# Minibinder substitutions against a VRR-NUC domain-containing protein

The target was a VRR-NUC domain-containing protein.

Target sequence: MASYAEIKAKLLQEGKKIRKRSSYDEHNLQAAEVRYIRGVHPDLEGVFFAVPNGGKRTSRQAAWLKEEGMKAGVSDMILLKSTSQYGFLCIENKTPKGRQEPEQKVFQHEVERHGGKYIIVRSIDEFMKAIDNYLNGEL

Starting binder sequence: MVIRYKGKLDGVELVFTLEGGEKVFVEVKDDILKVDTPAEIVEIPAKPGVAFVQDFDIVVDGKLYSFLVSADEEDNLRIMIIRQR

The two are predicted to dock like this:
């Protein structure tokens, strides 16, 4: 049986392209969540989606979006799958040291008051556990 | 197909086998976690004590695989390889 080193050496001799990844943890966490749902819970893909909150905006663009109903503090992701305990799940992604902003706290209150569940996740492991627990009525 | 791995970041050297028998090698050297696939090499900054989450897709023999690679501040490494449709 060929050793790890022998197999690796053979493959490296083939001159593959190298892709270097940057470290943007919140984006990466959210993208990983999408990949997880798509691959592990494909039946939920149609009701799991992002609410885009970022990007450069002029004062006019910001006012325009507000007139269209854009709301500050809305969670990064929404899962519109009901369970026996909650009507929907809202998921806010944070870096390990990120804090919940005041507008996000207001949104959380509204979610909870209307029969939804709001969570903050700081890792893909937390996200996966939260999804399983939510779907099983244990969150 | 879902491959799951849990371990420590330091000194990691791993081989995973994809659905078609293709090999994926994962190792850490000089604070870089290298994912060496048949299609390409993906390098991830993996400094000890620094949490990270990385995700990317690789196509091998027409099959799409999503890689989810993460570590916490205690260097607990997690890898998932998910065969997408």
């Amino acid at each position: 049986m060929a050793s790890y080193a022998e197999i690796k050496a053979k493959l490296l001799q083939e001159g593959k392209k190298i892709r270097k990844r940057s470290s943007y943890d919140e984006h990466n966490l959210q993208a990983a969540e999408v990949r997880y749902i798509r691959g592990v819970h494909p039946d939920l893909e149609g009701v799991f989606f992002a609410v885009p909150n970022g990007g450069k905006r002029t004062s006019r663009q910001a006012a325009w979006l507000k007139e269209e109903g854009m709301k500050a503090g809305v969670s990064d992701m929404i899962l519109l799958k009901s369970t026996s305990q909650y009507g929907f799940l809202c998921i806010e992604n944070k870096t390990p040291k990120g804090r919940q902003e005041p507008e996000q706290k207001v949104f959380q209150h509204e979610v909870e008051r209307h029969g939804g569940k709001y969570i903050i996740v700081r890792s893909i492991d937390e996200f996966m556990k939260a999804i399983d627990n939510y779907l099983n009525g244990e969150l | 197909m879902v491959i799951r791995y849990k371990g420590k970041l330091d000194g990691v050297e791993l081989v995973f086998t994809l659905e078609g028998g293709e090999k994926v090698f994962v190792e850490v050297k000089d604070d870089i976690l290298k994912v060496d696939t048949p299609a390409e090499i993906v390098e991830i900054p993996a400094k000890p004590g620094v949490a990270f989450v990385q995700d990317f897709d690789i196509v091998v023999d027409g099959k799409l695989y999503s890689f989810l690679v993460s570590a916490d501040e205690e260097d607990n490494l997690r890898i998932m390889i998910i065969r997408q449709r």

All structures and binding outcomes here were predicted by computation rather than measured.

## Round 1: V28K + Q54N

V28K + Q54N gave a far better predicted binder than the starting design and became the reference. Binder position 28 had no stable target contact before or after. N54, one methylene shorter than glutamine, kept the packing against target R21 and the hydrogen bonds to R21 and the S22 backbone. Binder D55 gained a hydrogen bond to the backbone of target A32. These small differences did not explain so large a gain, and neither substitution was tested alone.

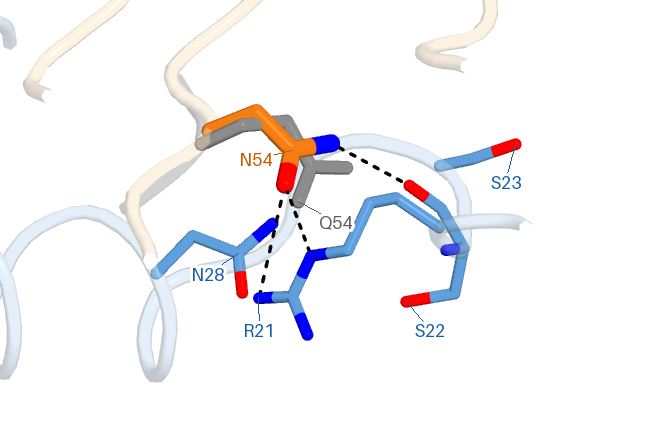
Q54N beside target R21, S22 and N28, with the old side chain gray, the new one orange and target residues blue. Throughout, dashed lines are the polar contacts of just the one model drawn; the text counts only contacts that most of the models share.

## Round 2: I82G

With I82G, the design was a far poorer predicted binder, and the reference stood. Binder I82, on strand 8, had rested against G39 and V40 of a target helix. The variant could not be placed reliably on the target. Glycine probably removed useful nonpolar packing and may also have loosened the strand.

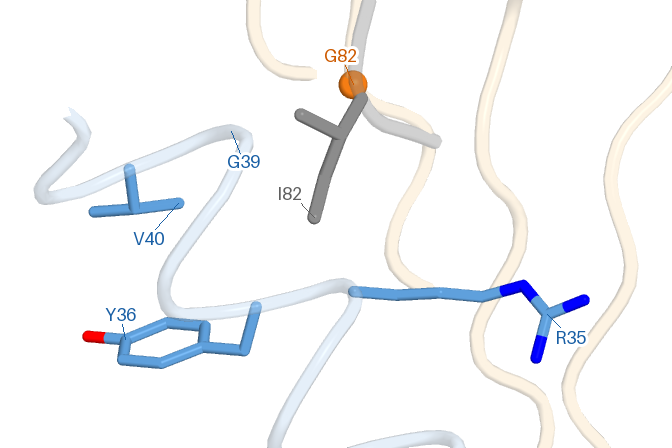
I82G overlaid on the reference pose, near target Y36, G39 and V40.

## Round 3: V53L + R85L

V53L + R85L made a poorer predicted binder and was dropped. On strand 6, L53 kept valine's contacts with target Y24, N28 and L29 and also reached A32 and I124. Binder position 85 lost a glancing contact with target P42. Elsewhere, binder D57 lost its salt bridge to target R38, and binder L68 its packing against target Y36. The larger leucine may have disturbed its neighbours, although its effect was not isolated.

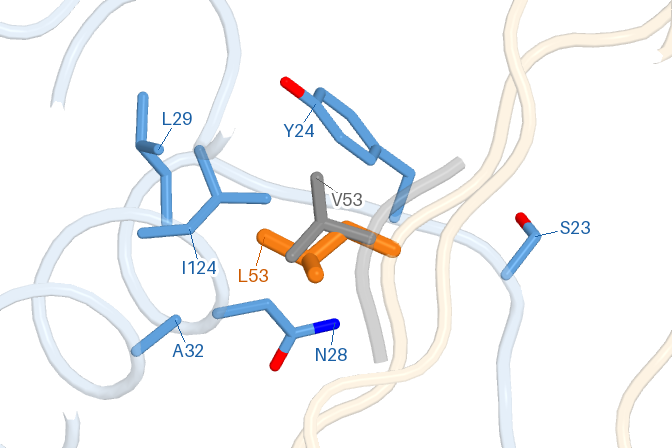
V53L among target Y24, N28, L29, A32 and I124.

## Round 4: D55S

D55S produced a far better predicted binder, so the reference now carried V28K + Q54N + D55S. On strand 6, aspartate had formed a salt bridge with target R35. Serine hydrogen-bonded to that arginine instead, keeping the backbone bond to target R21 and the packing against A32. Binder D57 gained packing against target R35, while binder V15 lost contact with target Y4. A small neutral side chain plausibly suited this spot against the helix because a carboxylate is costly to strip of water.

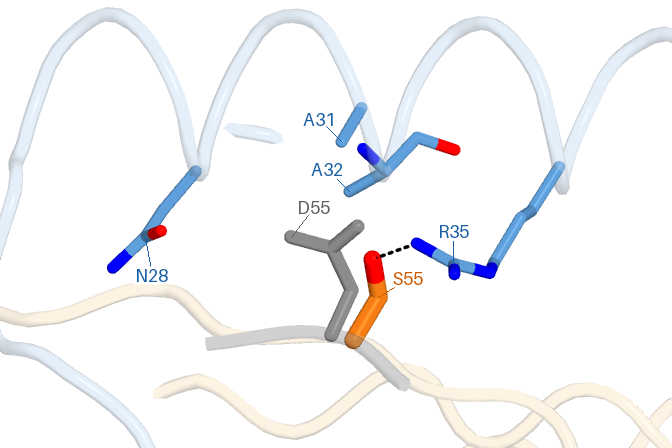
D55S facing target A31, A32 and R35.

## Round 5: I44T + M80I

A far poorer predicted binder resulted from I44T + M80I, and both were discarded. Binder I44 had lain against target R21, and binder M80 against target Y36 and M128. No dependable complex emerged for the variant. Either the more polar threonine or the loss of methionine's flexible reach could have been responsible.

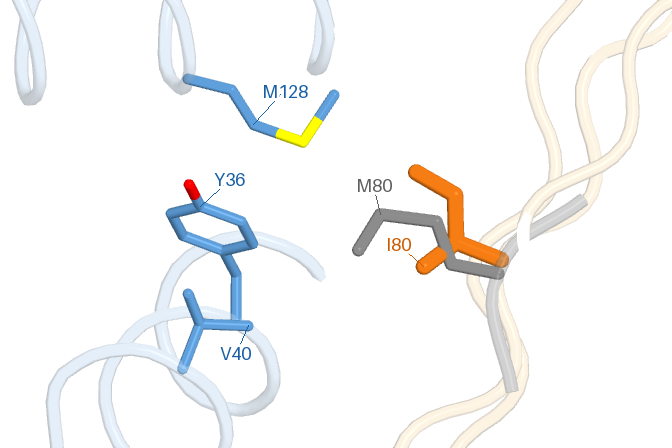
M80I superimposed on the reference pose, with target Y36, V40 and M128.

## Round 6: N54D

N54D was about as good a predicted binder as the reference, which kept asparagine. Aspartate exchanged the hydrogen bonds to target R21 and the S22 backbone for a salt bridge with R21. The new charge pair may simply have offset the lost bonds.

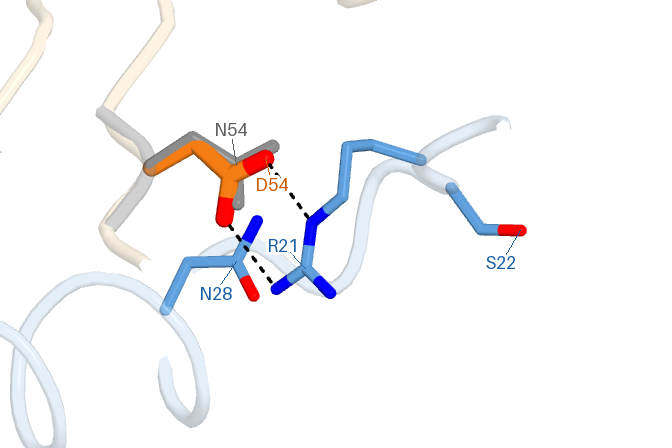
N54D next to target R21, S22 and N28.

## Round 7: S55T

S55T yielded a comparable predicted binder, and serine stayed. Threonine preserved the hydrogen bonds to target R21 and R35 and added packing against A31. The site appeared to accept either small hydroxyl side chain, with no evident benefit from the extra methyl group.

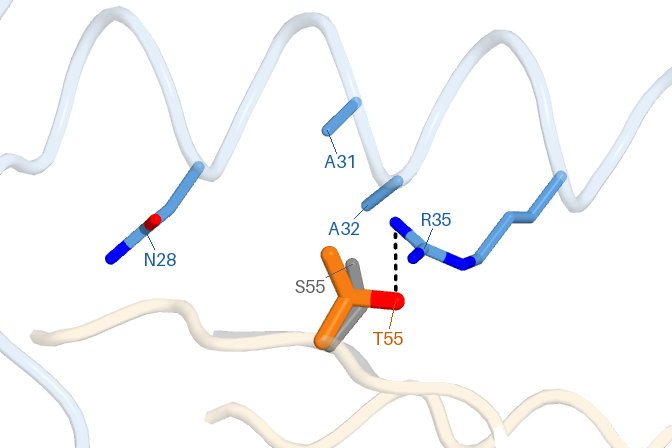
S55T against target A31, A32 and R35.

## Round 8: L68R

L68R turned the design into a far poorer predicted binder and was rejected. On strand 7, leucine had nestled among target A32, R35, Y36 and I124. With arginine, the binder's placement was uncertain. A long, positive side chain probably fitted badly in this largely nonpolar patch, particularly beside target R35.

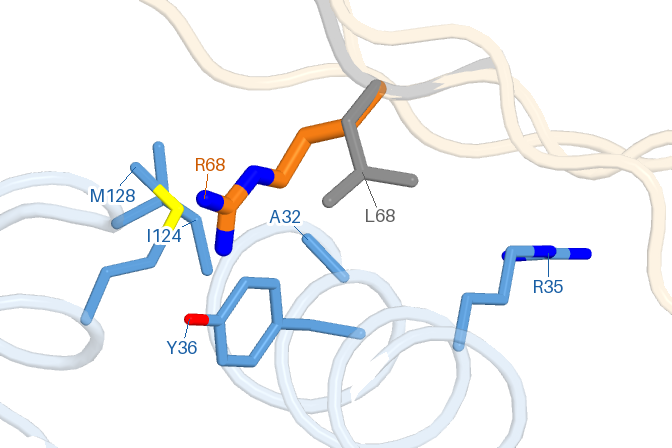
L68R laid over the reference pose, amid target A32, R35, Y36 and I124.

## Round 9: S70I

The S70I variant was a poorer predicted binder and was set aside. Serine on strand 7 had only grazed target I124 and D125, whereas isoleucine packed against I124. However, binder V53 and N54 lost hydrogen bonds to target N28 and R21, respectively, and binder L68 lost packing against target R35. The added bulk may have propped the sheet away from the target.

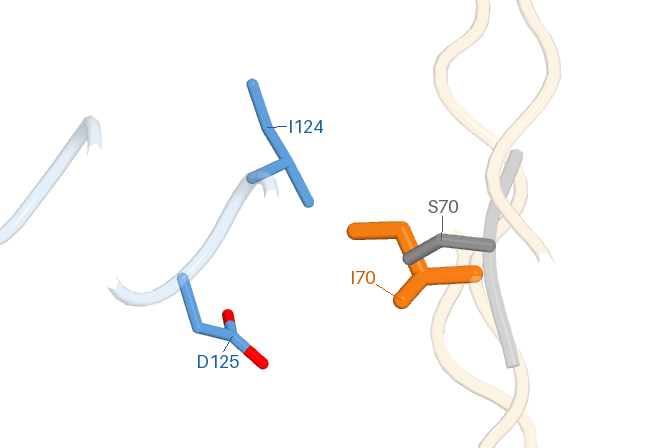
S70I opposite target I124 and D125.

## Round 10: K34I + F56K

K34I + F56K gave a far poorer predicted binder, leaving the reference in place. Binder position 34 made no lasting target contact in either form. Binder F56 had brushed target R19, R21 and R35, while lysine brushed only R35. The binder shifted, losing packing from its strand 5 to target K16 and R21. A positive charge near these arginines, or lost aromatic support within the binder, might explain this, but the substitutions were not separated.

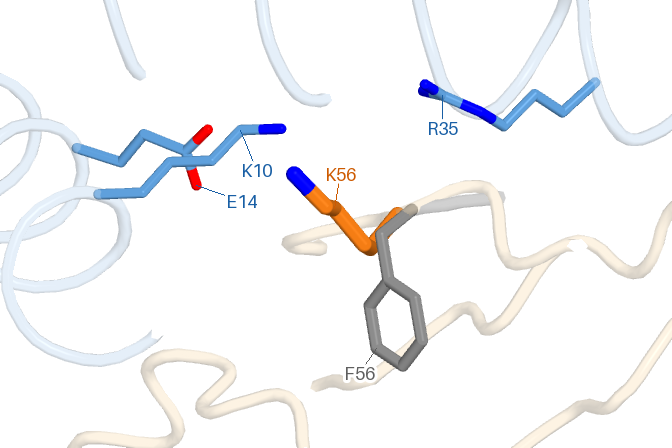
F56K with the old binder overlaid on the new pose, showing target K10, E14 and R35.

## Round 11: V26M + L68V

Neither a better nor a poorer predicted binder came from V26M + L68V, so the pair was not adopted. Binder position 26 still lacked a stable target contact. V68 retained packing against target I124 but no longer reached A32, R35 or Y36. A smaller hydrophobic residue thus seemed adequate here, at least alongside V26M.

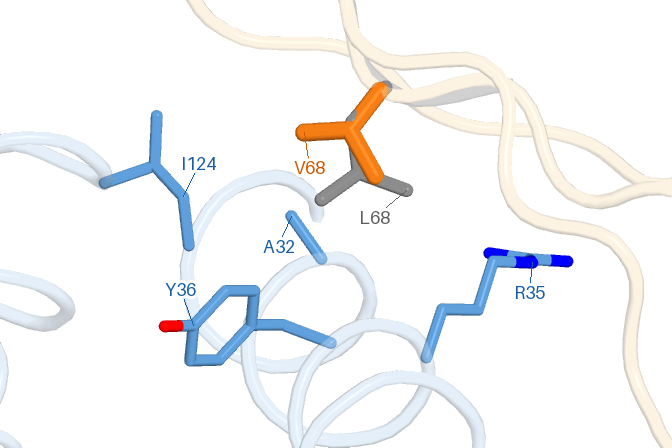
L68V near target A32, R35, Y36 and I124.

## Round 12: E40N + R78A

E40N + R78A made a similarly good predicted binder, and the reference was unchanged. Binder N40 still lay against target R19 without the salt bridge, and binder A78 gave up the salt bridge to target D125. Both charge pairs appeared dispensable, perhaps because water competes well for such groups.

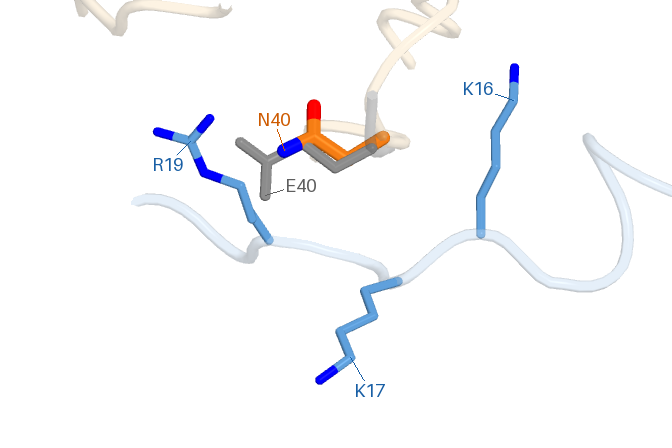
E40N alongside target K16, K17 and R19.

## Round 13: I41V

As a predicted binder, I41V was level with the reference and was not kept. Like isoleucine, valine on strand 5 packed against target K16 and I18 and paired with the backbone of K17 and R19. Both side chains favor strands, which probably made the shortening easy to absorb.

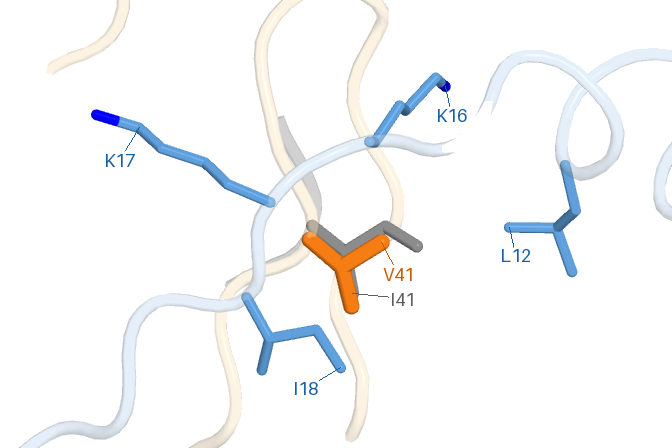
I41V beside target K16, K17 and I18.

## Round 14: I41Q

I41Q also gave a roughly equivalent predicted binder, and isoleucine remained. Glutamine lost packing against target K16 but kept I18 and the backbone hydrogen bonds to K17 and R19. This suggested that strand pairing mattered more here than a hydrophobic side chain.

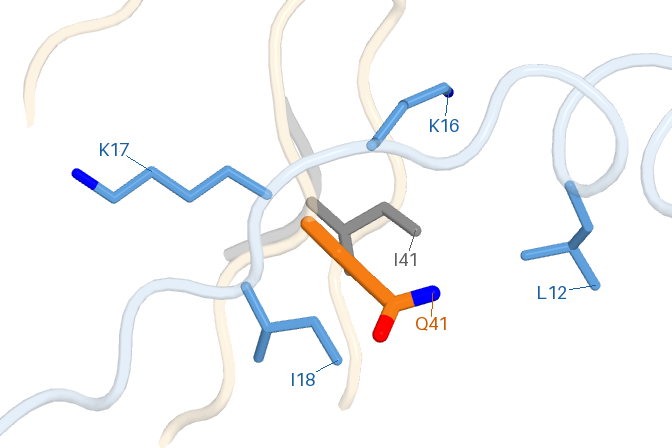
I41Q with target K16, K17 and I18.

## Round 15: V53S + L68H

V53S + L68H was a far poorer predicted binder and went no further. Binder V53 had packed against target N28, L29 and I124, and binder L68 against target A32, R35, Y36 and I124. The variant had no trustworthy bound arrangement. Making both positions more polar likely weakened a shared hydrophobic patch, though each one's part was unknown.

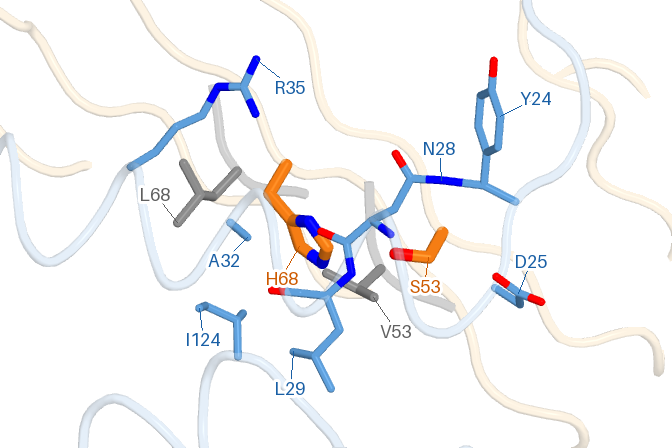
V53S + L68H facing target N28, L29, A32, R35 and I124.

## Round 16: E43W

E43W left the design an essentially unchanged predicted binder and was not carried forward. Tryptophan on strand 5 reproduced glutamate's packing against target I18 and K20 and its backbone pairing with R19 and R21. Tolerance of such different chemistry again pointed to the backbone as the main contributor.

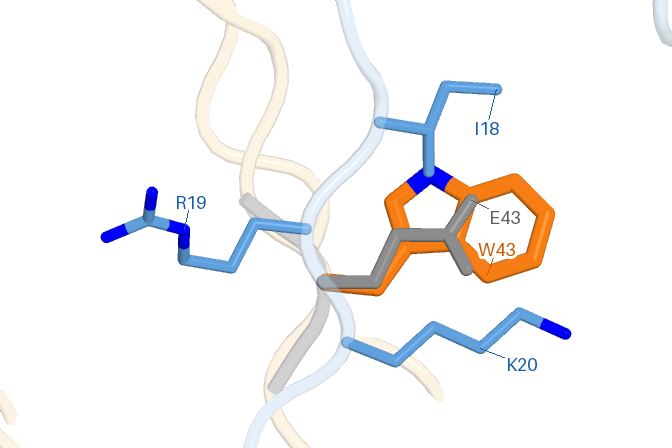
E43W along target I18, R19 and K20.

## Round 17: N54L + F56Q

With N54L + F56Q came a poorer predicted binder, and the reference held. Leucine still touched target R21 but could not make asparagine's hydrogen bonds to R21 and S22. Binder Q56 gained its own bond to target R21 and packed against R19, yet binder V42 and I44 lost their packing against target R21. The new bond apparently did not make up for the disruption around that arginine.

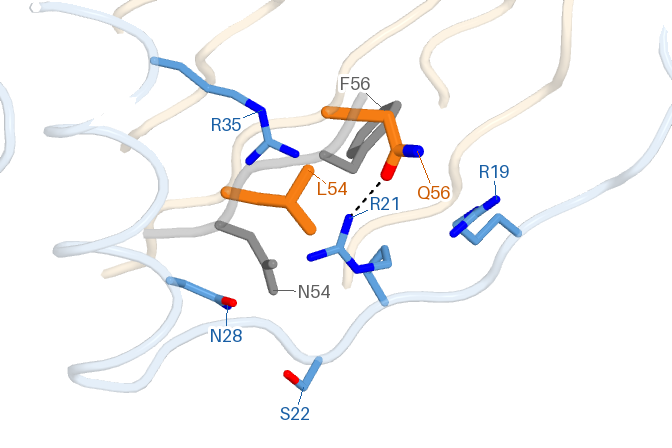
N54L + F56Q around target R19, R21 and S22.

## Round 18: I41T + N54S

I41T + N54S produced a poorer predicted binder and was not retained. Binder T41 kept its backbone pairing but lost packing against target K16 and I18. Binder S54 still hydrogen-bonded to target R21 but lost the packing there and the bond to target S22. The salt bridge from binder D36 to target K16 also disappeared. Since position 41 had tolerated valine and glutamine, N54S seemed the likelier cause, though this remained untested.

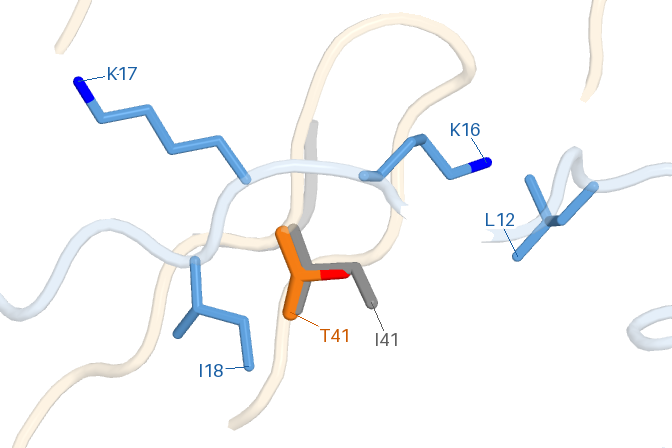
I41T close to target K16, K17 and I18.

## What the predictions favored

The best predicted binder was the reference from round 4, V28K + Q54N + D55S, which was far better than the start and had a confidently modelled interface.

Final binder sequence: MVIRYKGKLDGVELVFTLEGGEKVFVEKKDDILKVDTPAEIVEIPAKPGVAFVNSFDIVVDGKLYSFLVSADEEDNLRIMIIRQR

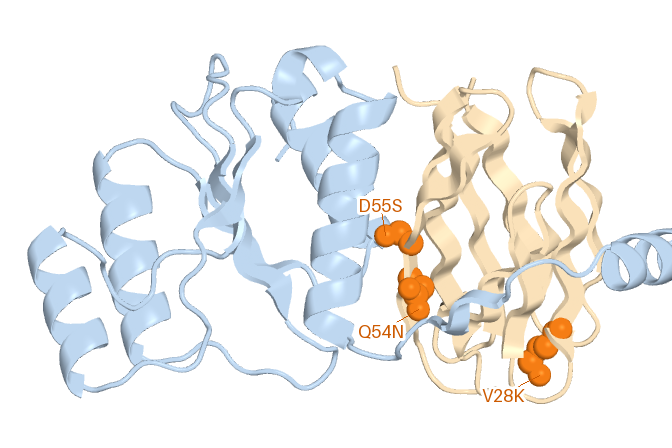
The whole final complex, with the target pale blue, the binder pale orange and side chains that differ from the start as orange spheres.

The predictions favored a binder strand paired with target K17 to R21 through the backbone of binder positions 41 and 43, where side chains could vary. Against the target helices, they favored nonpolar binder residues: valine at 53, leucine or valine at 68, isoleucine at 82 and possibly methionine at 80. Near target R21 and R35, they preferred asparagine or aspartate at binder position 54 and, most clearly, serine or threonine over aspartate at 55. The salt bridges from binder E40 and R78 appeared optional.

The binder residues to avoid were glycine at 82, arginine at 68 and bulky isoleucine at 70. Paired substitutions argued more tentatively against making 53 and 68 polar together, replacing F56, or weakening the contacts around target R21.